# Fitting a minibinder to a Eubacteriales leucine-rich repeat protein

The site on this target, a leucine-rich repeat-containing protein from Eubacteriales, poses a problem of mixed chemistry. Aromatic and aliphatic side chains lie among amides, carboxylates and basic groups, so a binder has to cover nonpolar surface while finding partners for the polar groups it takes out of water. All structures and outcomes here are computed predictions, untested by experiment.

Target sequence: MIILEIDINNNWIDNHLRFVLSNSQNKDIEEITKDYLLTLRELDLSDCAIEKLDGIQYATNLNSLNLSKNEIVDATPLSKLSRLTNLELSENRIEDVSFLTNLKKLKSIGLDGNNIANIDNLKSLKNLSLINISNNKIKDLSFIETIHSKNVKVIATEQCVVLQPIHIKYGESFIFKSPIYWNKETIVLLDNVQLDGKYTSLKTNKRPSLLYSISKILVENICSDCILKADFYHEVPFLKSGILSGILLQPIKVKLPNQNLGICQNNEGVIYGKLQIRSLNQEEKYKFKNKLITLINSDGDKISCLTDLNGSYKFNNLKNGRYTILFPFLNTHKYITPSLYVCNLKEGEILEVNAVTEKK

Starting binder, 79 residues: MKLTEEELEELKIEMTEVYFNIYREGKGKGKSLPEIQKILFQEFKKFVKKASSSELIRFYRDTFFEVILEIVKEYKKEN

Predicted complex (target, then binder):
Amino acid sequence: MIILEIDINNNWIDNHLRFVLSNSQNKDIEEITKDYLLTLRELDLSDCAIEKLDGIQYATNLNSLNLSKNEIVDATPLSKLSRLTNLELSENRIEDVSFLTNLKKLKSIGLDGNNIANIDNLKSLKNLSLINISNNKIKDLSFIETIHSKNVKVIATEQCVVLQPIHIKYGESFIFKSPIYWNKETIVLLDNVQLDGKYTSLKTNKRPSLLYSISKILVENICSDCILKADFYHEVPFLKSGILSGILLQPIKVKLPNQNLGICQNNEGVIYGKLQIRSLNQEEKYKFKNKLITLINSDGDKISCLTDLNGSYKFNNLKNGRYTILFPFLNTHKYITPSLYVCNLKEGEILEVNAVTEKK
Amino acid sequence: MKLTEEELEELKIEMTEVYFNIYREGKGKGKSLPEIQKILFQEFKKFVKKASSSELIRFYRDTFFEVILEIVKEYKKEN
């Protein structure tokens, strides 16, 4: 009792990790000591709600460790476990794999279902035979070639790559180059290219006779903030050397031109409405105040206004023509009605267009 | 969703009662402390699976550890 109270206050090991070890090893919590950890060779701590690994570094004689299905972000305590030949870290929240650099005896590593974007540290691990890094954020395998050349199989399916936003001017065009690399010589082609969920006819900088070697896409006339989405897939089936696949998201931020709202044009058309929450509770406290509503005419010109205290918006003095009304992205609610509305406004017509949302 | 300090205290009392009921039932059946701890851990994991946030999971971990320490103290007084 006294030894347990003193030892817990010393903070040499995370409390939860100590209990998990106690339970796994059928030992009293106080029997989980630094000396006891030295005796361990194999350890399965999967699905144990582990977040912190402080204290595991004393188990220096481990050959096999399973930490899959936990809540681990910081795996640095594992960096000293140099005797490991098998390490399972699948289904955690790991981003940084630099702890792996000195784990030279590893034959097998499970990293599926984490937040990893960079695996360059694995190039130092010469004994690996299989690398499963599916369900991560990998876009570039060009630095893994030495592991690949030693008959290592790489499975990198189901990636979700979100790029840093690019900033362009209103109406600008640009060439989008695939950032996805299988190796230094192979850029992975993009497929199913969409702009804000709509499949668009995007021009590519490709030749028919070189289709597989060209991965550039000309994106024209971008007039508003949007997200380019694409799929990618690359497999080497004859050698069975691996797969790289997933989705790619490229946010695009547009610098708007001068927003001079309400300029009279000799036309009297009006588009107005509300951005609403579907609720039977008339005392709903949350209103969509100060949300940006965007109106786009047939020439691609944009004007914008902010919703008032009641979620109302209005565009006055509109010429007849085709208009697109774009309702904003909302973090806390989803649209029940379309978030984009296209109409043909007749001369002098007054058109009400409402958007209705519900809490996610 | 953040719980109030009062809601967290009520939850702590509820969890503590659940764990002690498991302990007392297992002891009454002649189970060893390790056997009881495995049952307690399974109940803890049920709470974690239903948790809506990482902060709530941390609260569950801290509460569970506190109760385990009290159970160990009680077990050793009786043996």

The binder meets the site with its second and third helices. Its Phe41, Phe64, Phe65 and Ile68 gather around target Phe19, while its lysines and arginines reach toward acidic and amide groups. This design is the initial running best.

## 1. p.Gln37Lys

The p.Gln37Lys variant is predicted to show binding on par with the running best. In binder helix 2, Gln37 only grazes target Phe19, Ser22 and Asn23, whereas lysine donates hydrogen bonds to target Ser22 and the backbone of Lys27. These bonds may do little more than replace bonds to water. The replacement is not kept.

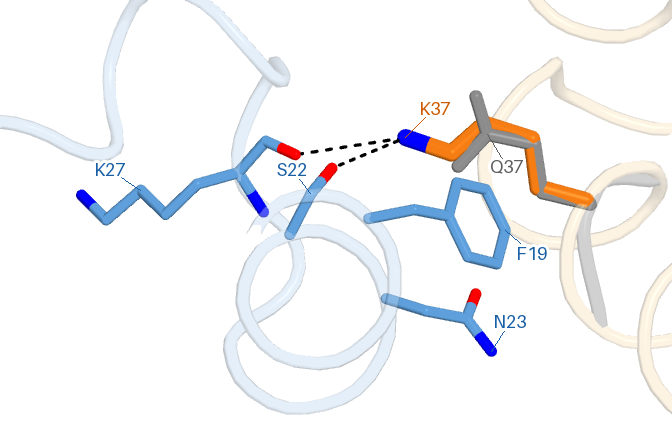
Binder p.Gln37Lys near target Phe19, Ser22, Asn23 and Lys27, with the old side chain gray, the new one orange and target residues blue. Only one of the repeated predictions is pictured each time, with dashes for its possible hydrogen bonds; the text counts only contacts that most of the models share.

## 2. p.Pro34Asn/p.Phe41Gln/p.Lys76Arg

For the p.Pro34Asn/p.Phe41Gln/p.Lys76Arg variant, predicted binding to the target deteriorates sharply. Beforehand, binder Pro34 has no lasting contact, Phe41 rests against target Phe19, Val20 and Cys48, and binder Lys76 pairs with target Asp28 and Glu30. The variant cannot be placed reliably, so its contacts are unknown, and this step alone cannot apportion the blame. The starting design stays.

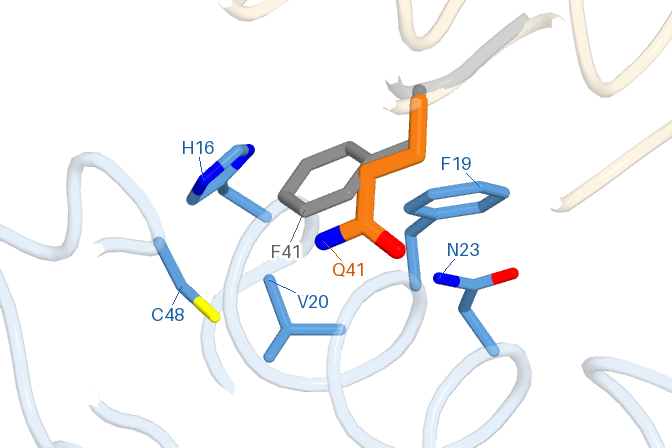
The binder's p.Phe41Gln replacement beside target His16, Phe19, Val20, Asn23 and Cys48.

## 3. p.Lys38Tyr/p.Phe64Ile/p.Ile68Met

The p.Lys38Tyr/p.Phe64Ile/p.Ile68Met variant of the binder is predicted to lose affinity. Binder Lys38, in helix 2, hydrogen-bonds to target Asn26 and the backbone of Asn23; with tyrosine, there is only a bond from the binder's backbone to Asn23. In helix 3, Ile64 and Met68 still lean on target Phe19.

The binder also shifts: its Pro34 meets target Asn26, its Gln37 bonds to Ser22, its Phe41 reaches Asn23, and its Phe65 leaves Ile8. The gains apparently fail to cover the losses, though no single cause is isolated. The set is dropped.

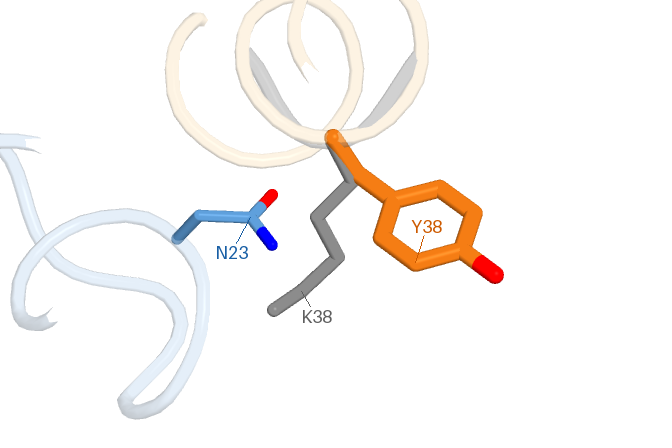
The binder's p.Lys38Tyr replacement beside target Asn23.

## 4. p.Phe41Gln

With p.Phe41Gln present, the binder's hold on the target is expected to loosen greatly. The helix 2 phenyl ring covers target Phe19, Val20 and Cys48, and with glutamine no dependable complex emerges. A polar amide is probably a poor cover for that nonpolar patch. This replacement, which is discarded, could by itself account for the loss in step 2.

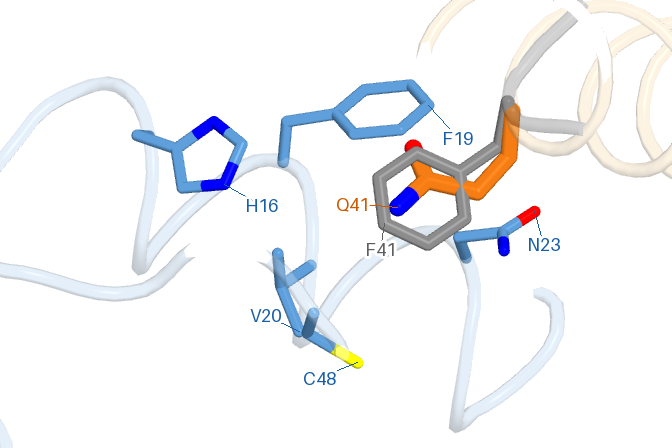
Binder p.Phe41Gln among target His16, Phe19, Val20, Asn23 and Cys48.

## 5. p.Gln37Lys/p.Phe41Gln/p.Ile68Val

The p.Gln37Lys/p.Phe41Gln/p.Ile68Val variant is predicted to show far weaker binding than the running best. All the original residues touch target Phe19, Gln37 only lightly, and the variant's position is uncertain. Losing binder Phe41 is the likely cause, given step 4, and it masks any effect of shortening Ile68. Nothing carries forward.

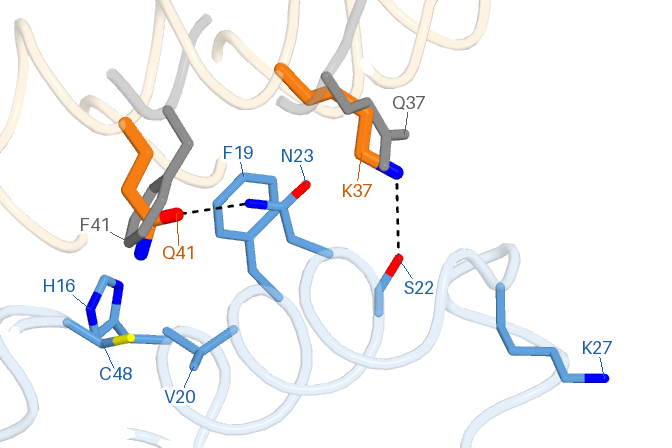
Binder p.Gln37Lys/p.Phe41Gln with target His16, Phe19, Val20, Ser22, Asn23, Lys27 and Cys48.

## 6. p.Lys76Ser

For the p.Lys76Ser variant, modelled binding deteriorates severely. Lys76, in binder helix 3, forms salt bridges with target Asp28 and Glu30, while the serine variant finds no convincing placement. Serine is short and neutral, which suggests that this acidic patch needs a positive charge on a long side chain. Lysine stays.

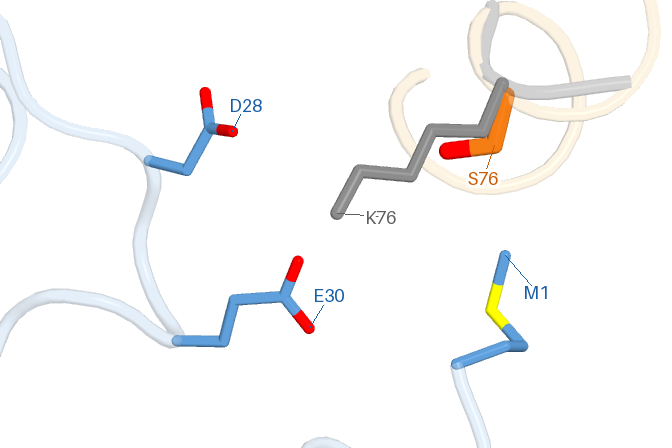
Binder p.Lys76Ser near target Met1, Asp28 and Glu30.

## 7. p.Ser54Gln

The p.Ser54Gln variant of the binder gains predicted affinity. Ser54, in binder helix 3, only brushes target Arg93. Glutamine lies against that arginine and hydrogen-bonds to both it and target Glu71. The likely advantage is longer reach combined with an amide that can donate to a carboxylate and accept from a guanidinium group. This variant becomes the running best.

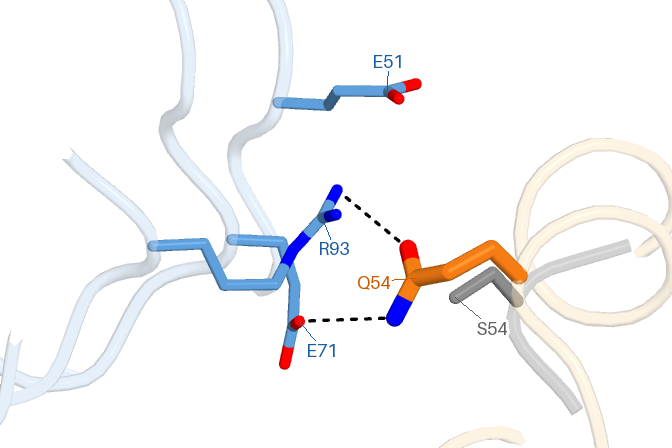
Binder p.Ser54Gln with target Glu51, Glu71 and Arg93.

## 8. p.Lys38Tyr

Provided p.Lys38Tyr is present, the binder's hold is predicted to loosen greatly. Lysine bonds to target Asn26 and the Asn23 backbone, and with tyrosine the bound arrangement is unresolved. A rigid phenol probably cannot mimic a flexible ammonium donor. The same replacement does less harm in step 3, amid different binder residues, and the contacts do not explain why. It is not kept.

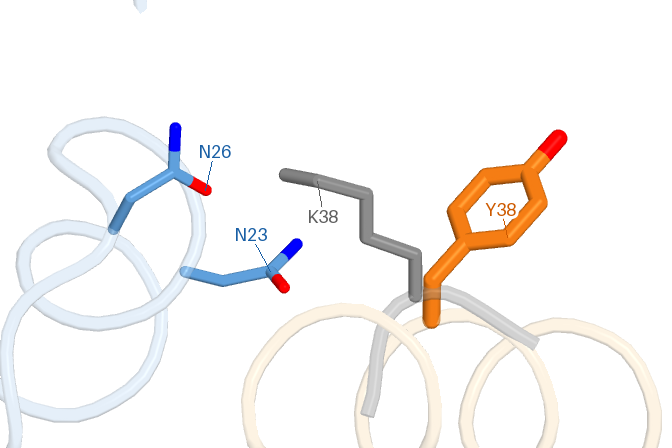
Binder p.Lys38Tyr near target Asn23 and Asn26.

## 9. p.Phe41Trp

The p.Phe41Trp variant is expected to show much weaker binding than the running best. Phenylalanine's fit against target Phe19, Val20 and Cys48 gives way to a complex too uncertain to interpret. Aromatic character alone seems insufficient, perhaps because the indole is too large for the space. Binder Phe41 stays.

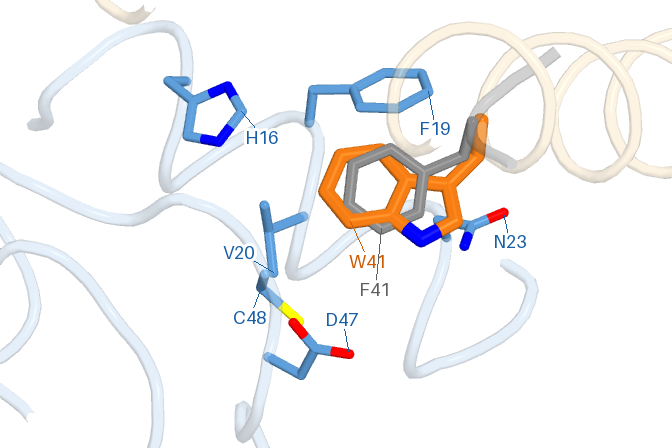
Binder p.Phe41Trp among target His16, Phe19, Val20, Asn23, Asp47 and Cys48.

## 10. p.Phe41Val

For the p.Phe41Val variant, computed binding deteriorates steeply, and no trustworthy placement remains. Valine is nonpolar, but it is short and branched near the backbone, so it probably cannot span target Phe19, Val20 and Cys48 as phenylalanine does. The running best is unchanged.

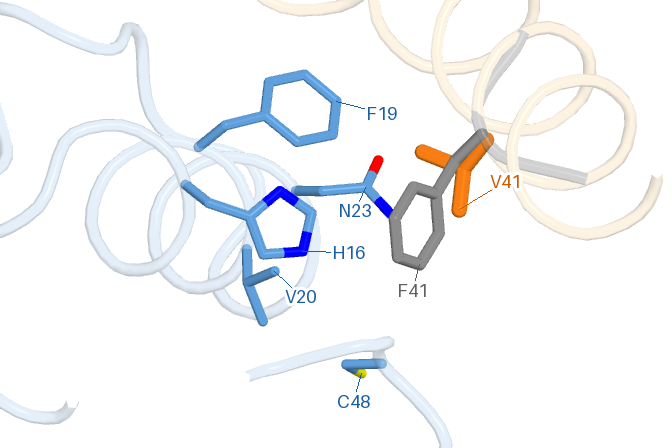
Binder p.Phe41Val among target His16, Phe19, Val20, Asn23 and Cys48.

## 11. p.Phe41Glu/p.Ile68Val/p.Lys73Ile

The p.Phe41Glu/p.Ile68Val/p.Lys73Ile variant is expected to lose a great deal of affinity. Binder Phe41 and Ile68 both touch target Phe19, while binder Lys73, in helix 3, lies against target Met1 and pairs with Glu5. The new contacts cannot be established. A carboxylate facing the nonpolar patch is a plausible cause, although removing the lysine's charge may contribute. The set is discarded.

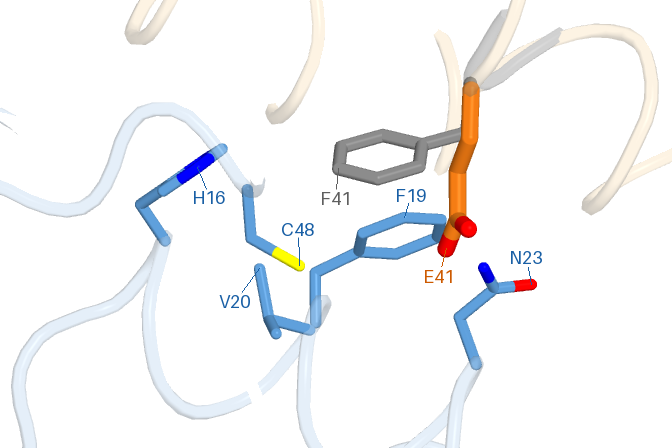
The binder's p.Phe41Glu replacement beside target His16, Phe19, Val20, Asn23 and Cys48.

## 12. p.Pro34Asn/p.Gln37Lys/p.Lys76Arg

Provided p.Pro34Asn/p.Gln37Lys/p.Lys76Arg is present, the binder's hold is predicted to tighten. In helix 2, Asn34 settles against target Asn26, where proline has no steady partner. Binder Lys37 retains the contact with target Phe19 that Gln37 makes in the running best and adds a hydrogen bond to the target's Lys27 backbone. Binder Lys76 by now pairs only with target Glu30, whereas arginine engages Asp28 as well, plausibly because its broad guanidinium spans neighboring carboxylates.

No replacement can claim the gain alone, and p.Gln37Lys by itself makes little difference in step 1. All three join Gln54 in the new running best.

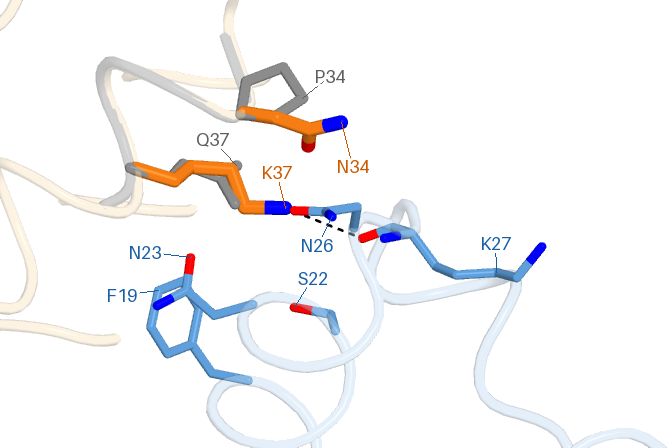
Binder p.Pro34Asn/p.Gln37Lys with target Phe19, Ser22, Asn23, Asn26 and Lys27.

## 13. p.Phe41Gln

On this background, the p.Phe41Gln variant is predicted to bind far more weakly than the running best. Without the ring against target Phe19, Val20 and Cys48, the binder again has no well-defined position. The added polar contacts apparently cannot substitute for that nonpolar fit, and phenylalanine is retained.

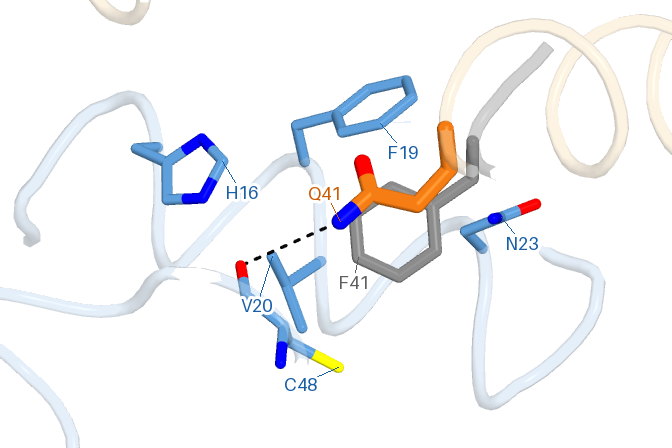
Binder p.Phe41Gln with target His16, Phe19, Val20, Asn23 and Cys48.

## 14. p.Phe41Gln/p.Ile68Val/p.Lys73Val

For the p.Phe41Gln/p.Ile68Val/p.Lys73Val variant, predicted binding deteriorates greatly. In the running best, Phe41 and Ile68 meet target Phe19, and binder Lys73 touches only target Met1. The variant yields no reliable contacts to compare. Since p.Phe41Gln alone causes a large loss, this step says little about either valine. None is kept.

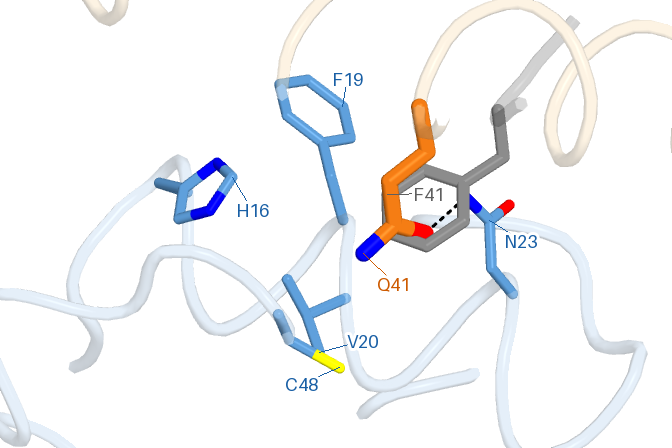
The binder's p.Phe41Gln replacement near target His16, Phe19, Val20, Asn23 and Cys48.

## 15. p.Asn21Ala

The p.Asn21Ala variant of the binder roughly keeps its predicted affinity. Position 21 lies in binder helix 1, where neither asparagine nor alanine makes lasting contact with the target, which probably explains the indifference. Asparagine stays.

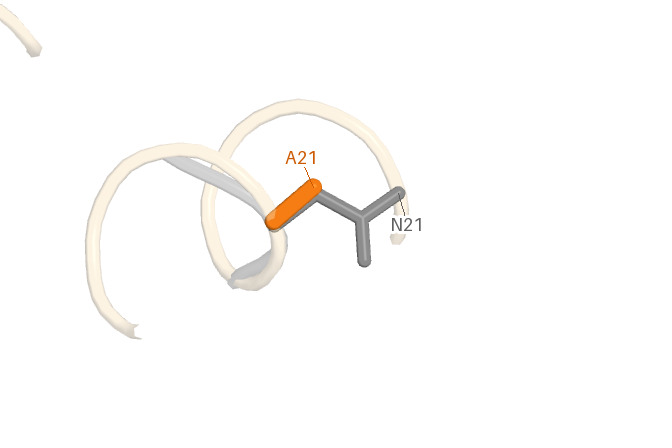
Binder p.Asn21Ala, with no target residue close enough to be drawn.

## 16. p.Ile68Val

With p.Ile68Val present, the binder's grip on the target is expected to hold about steady. Valine, like isoleucine, rests against target Phe19 from helix 3, so the extra carbon seems dispensable. This supports blaming the other replacements in steps 5, 11 and 14. The running best retains isoleucine.

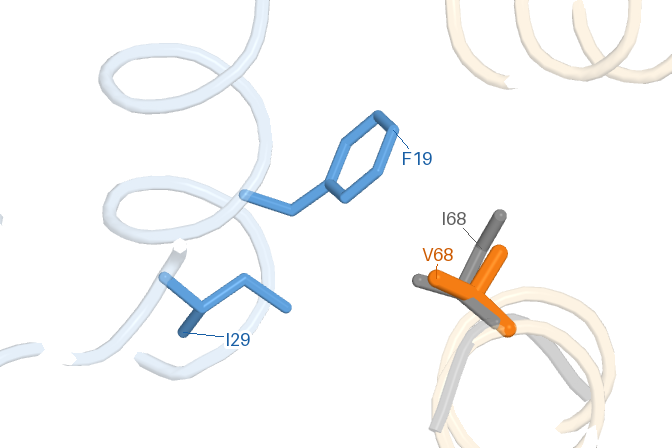
Binder p.Ile68Val near target Phe19 and Ile29.

## The resulting design and what the target wants

The best design overall carries p.Pro34Asn/p.Gln37Lys/p.Ser54Gln/p.Lys76Arg. Its interface is modelled with confidence, and it is predicted to bind far better than the starting design.

Final sequence: MKLTEEELEELKIEMTEVYFNIYREGKGKGKSLNEIKKILFQEFKKFVKKASSQELIRFYRDTFFEVILEIVKEYRKEN

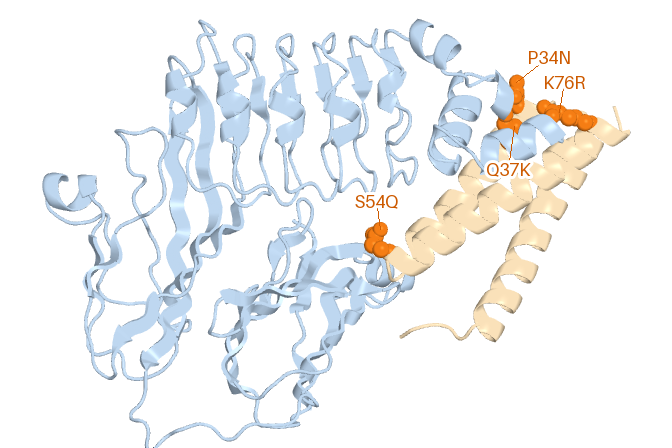
The whole final complex, with the target pale blue, the binder pale orange and side chains that differ from the start as orange spheres.

The predictions favor a closely fitted nonpolar center, with phenylalanine at binder position 41 over target Phe19, Val20 and Cys48. Glutamine, valine and tryptophan there each bring large losses, as does a set containing glutamate. Binder Phe64, Phe65 and Ile68 complete the cluster around target Phe19, and position 68 tolerates valine.

Around that center, the predictions favor long polar side chains. Binder position 38 prefers lysine to tyrosine beside target Asn23 and Asn26. Position 76 calls for lysine or arginine, rather than serine, facing target Asp28 and Glu30, and position 54 benefits from a glutamine that reaches target Glu71 and Arg93. Binder Asn34, Lys37 and Arg76 are supported as an improvement only together.

Other contacts go unprobed, including the salt bridges from binder Lys45 to target Asp47 and from binder Arg58 and Arg61 to target Glu51. On the computed evidence, the best course is to preserve the binder's Phe41, Lys38 and positive charge at position 76, and to seek gains where a peripheral side chain falls just short of a polar partner.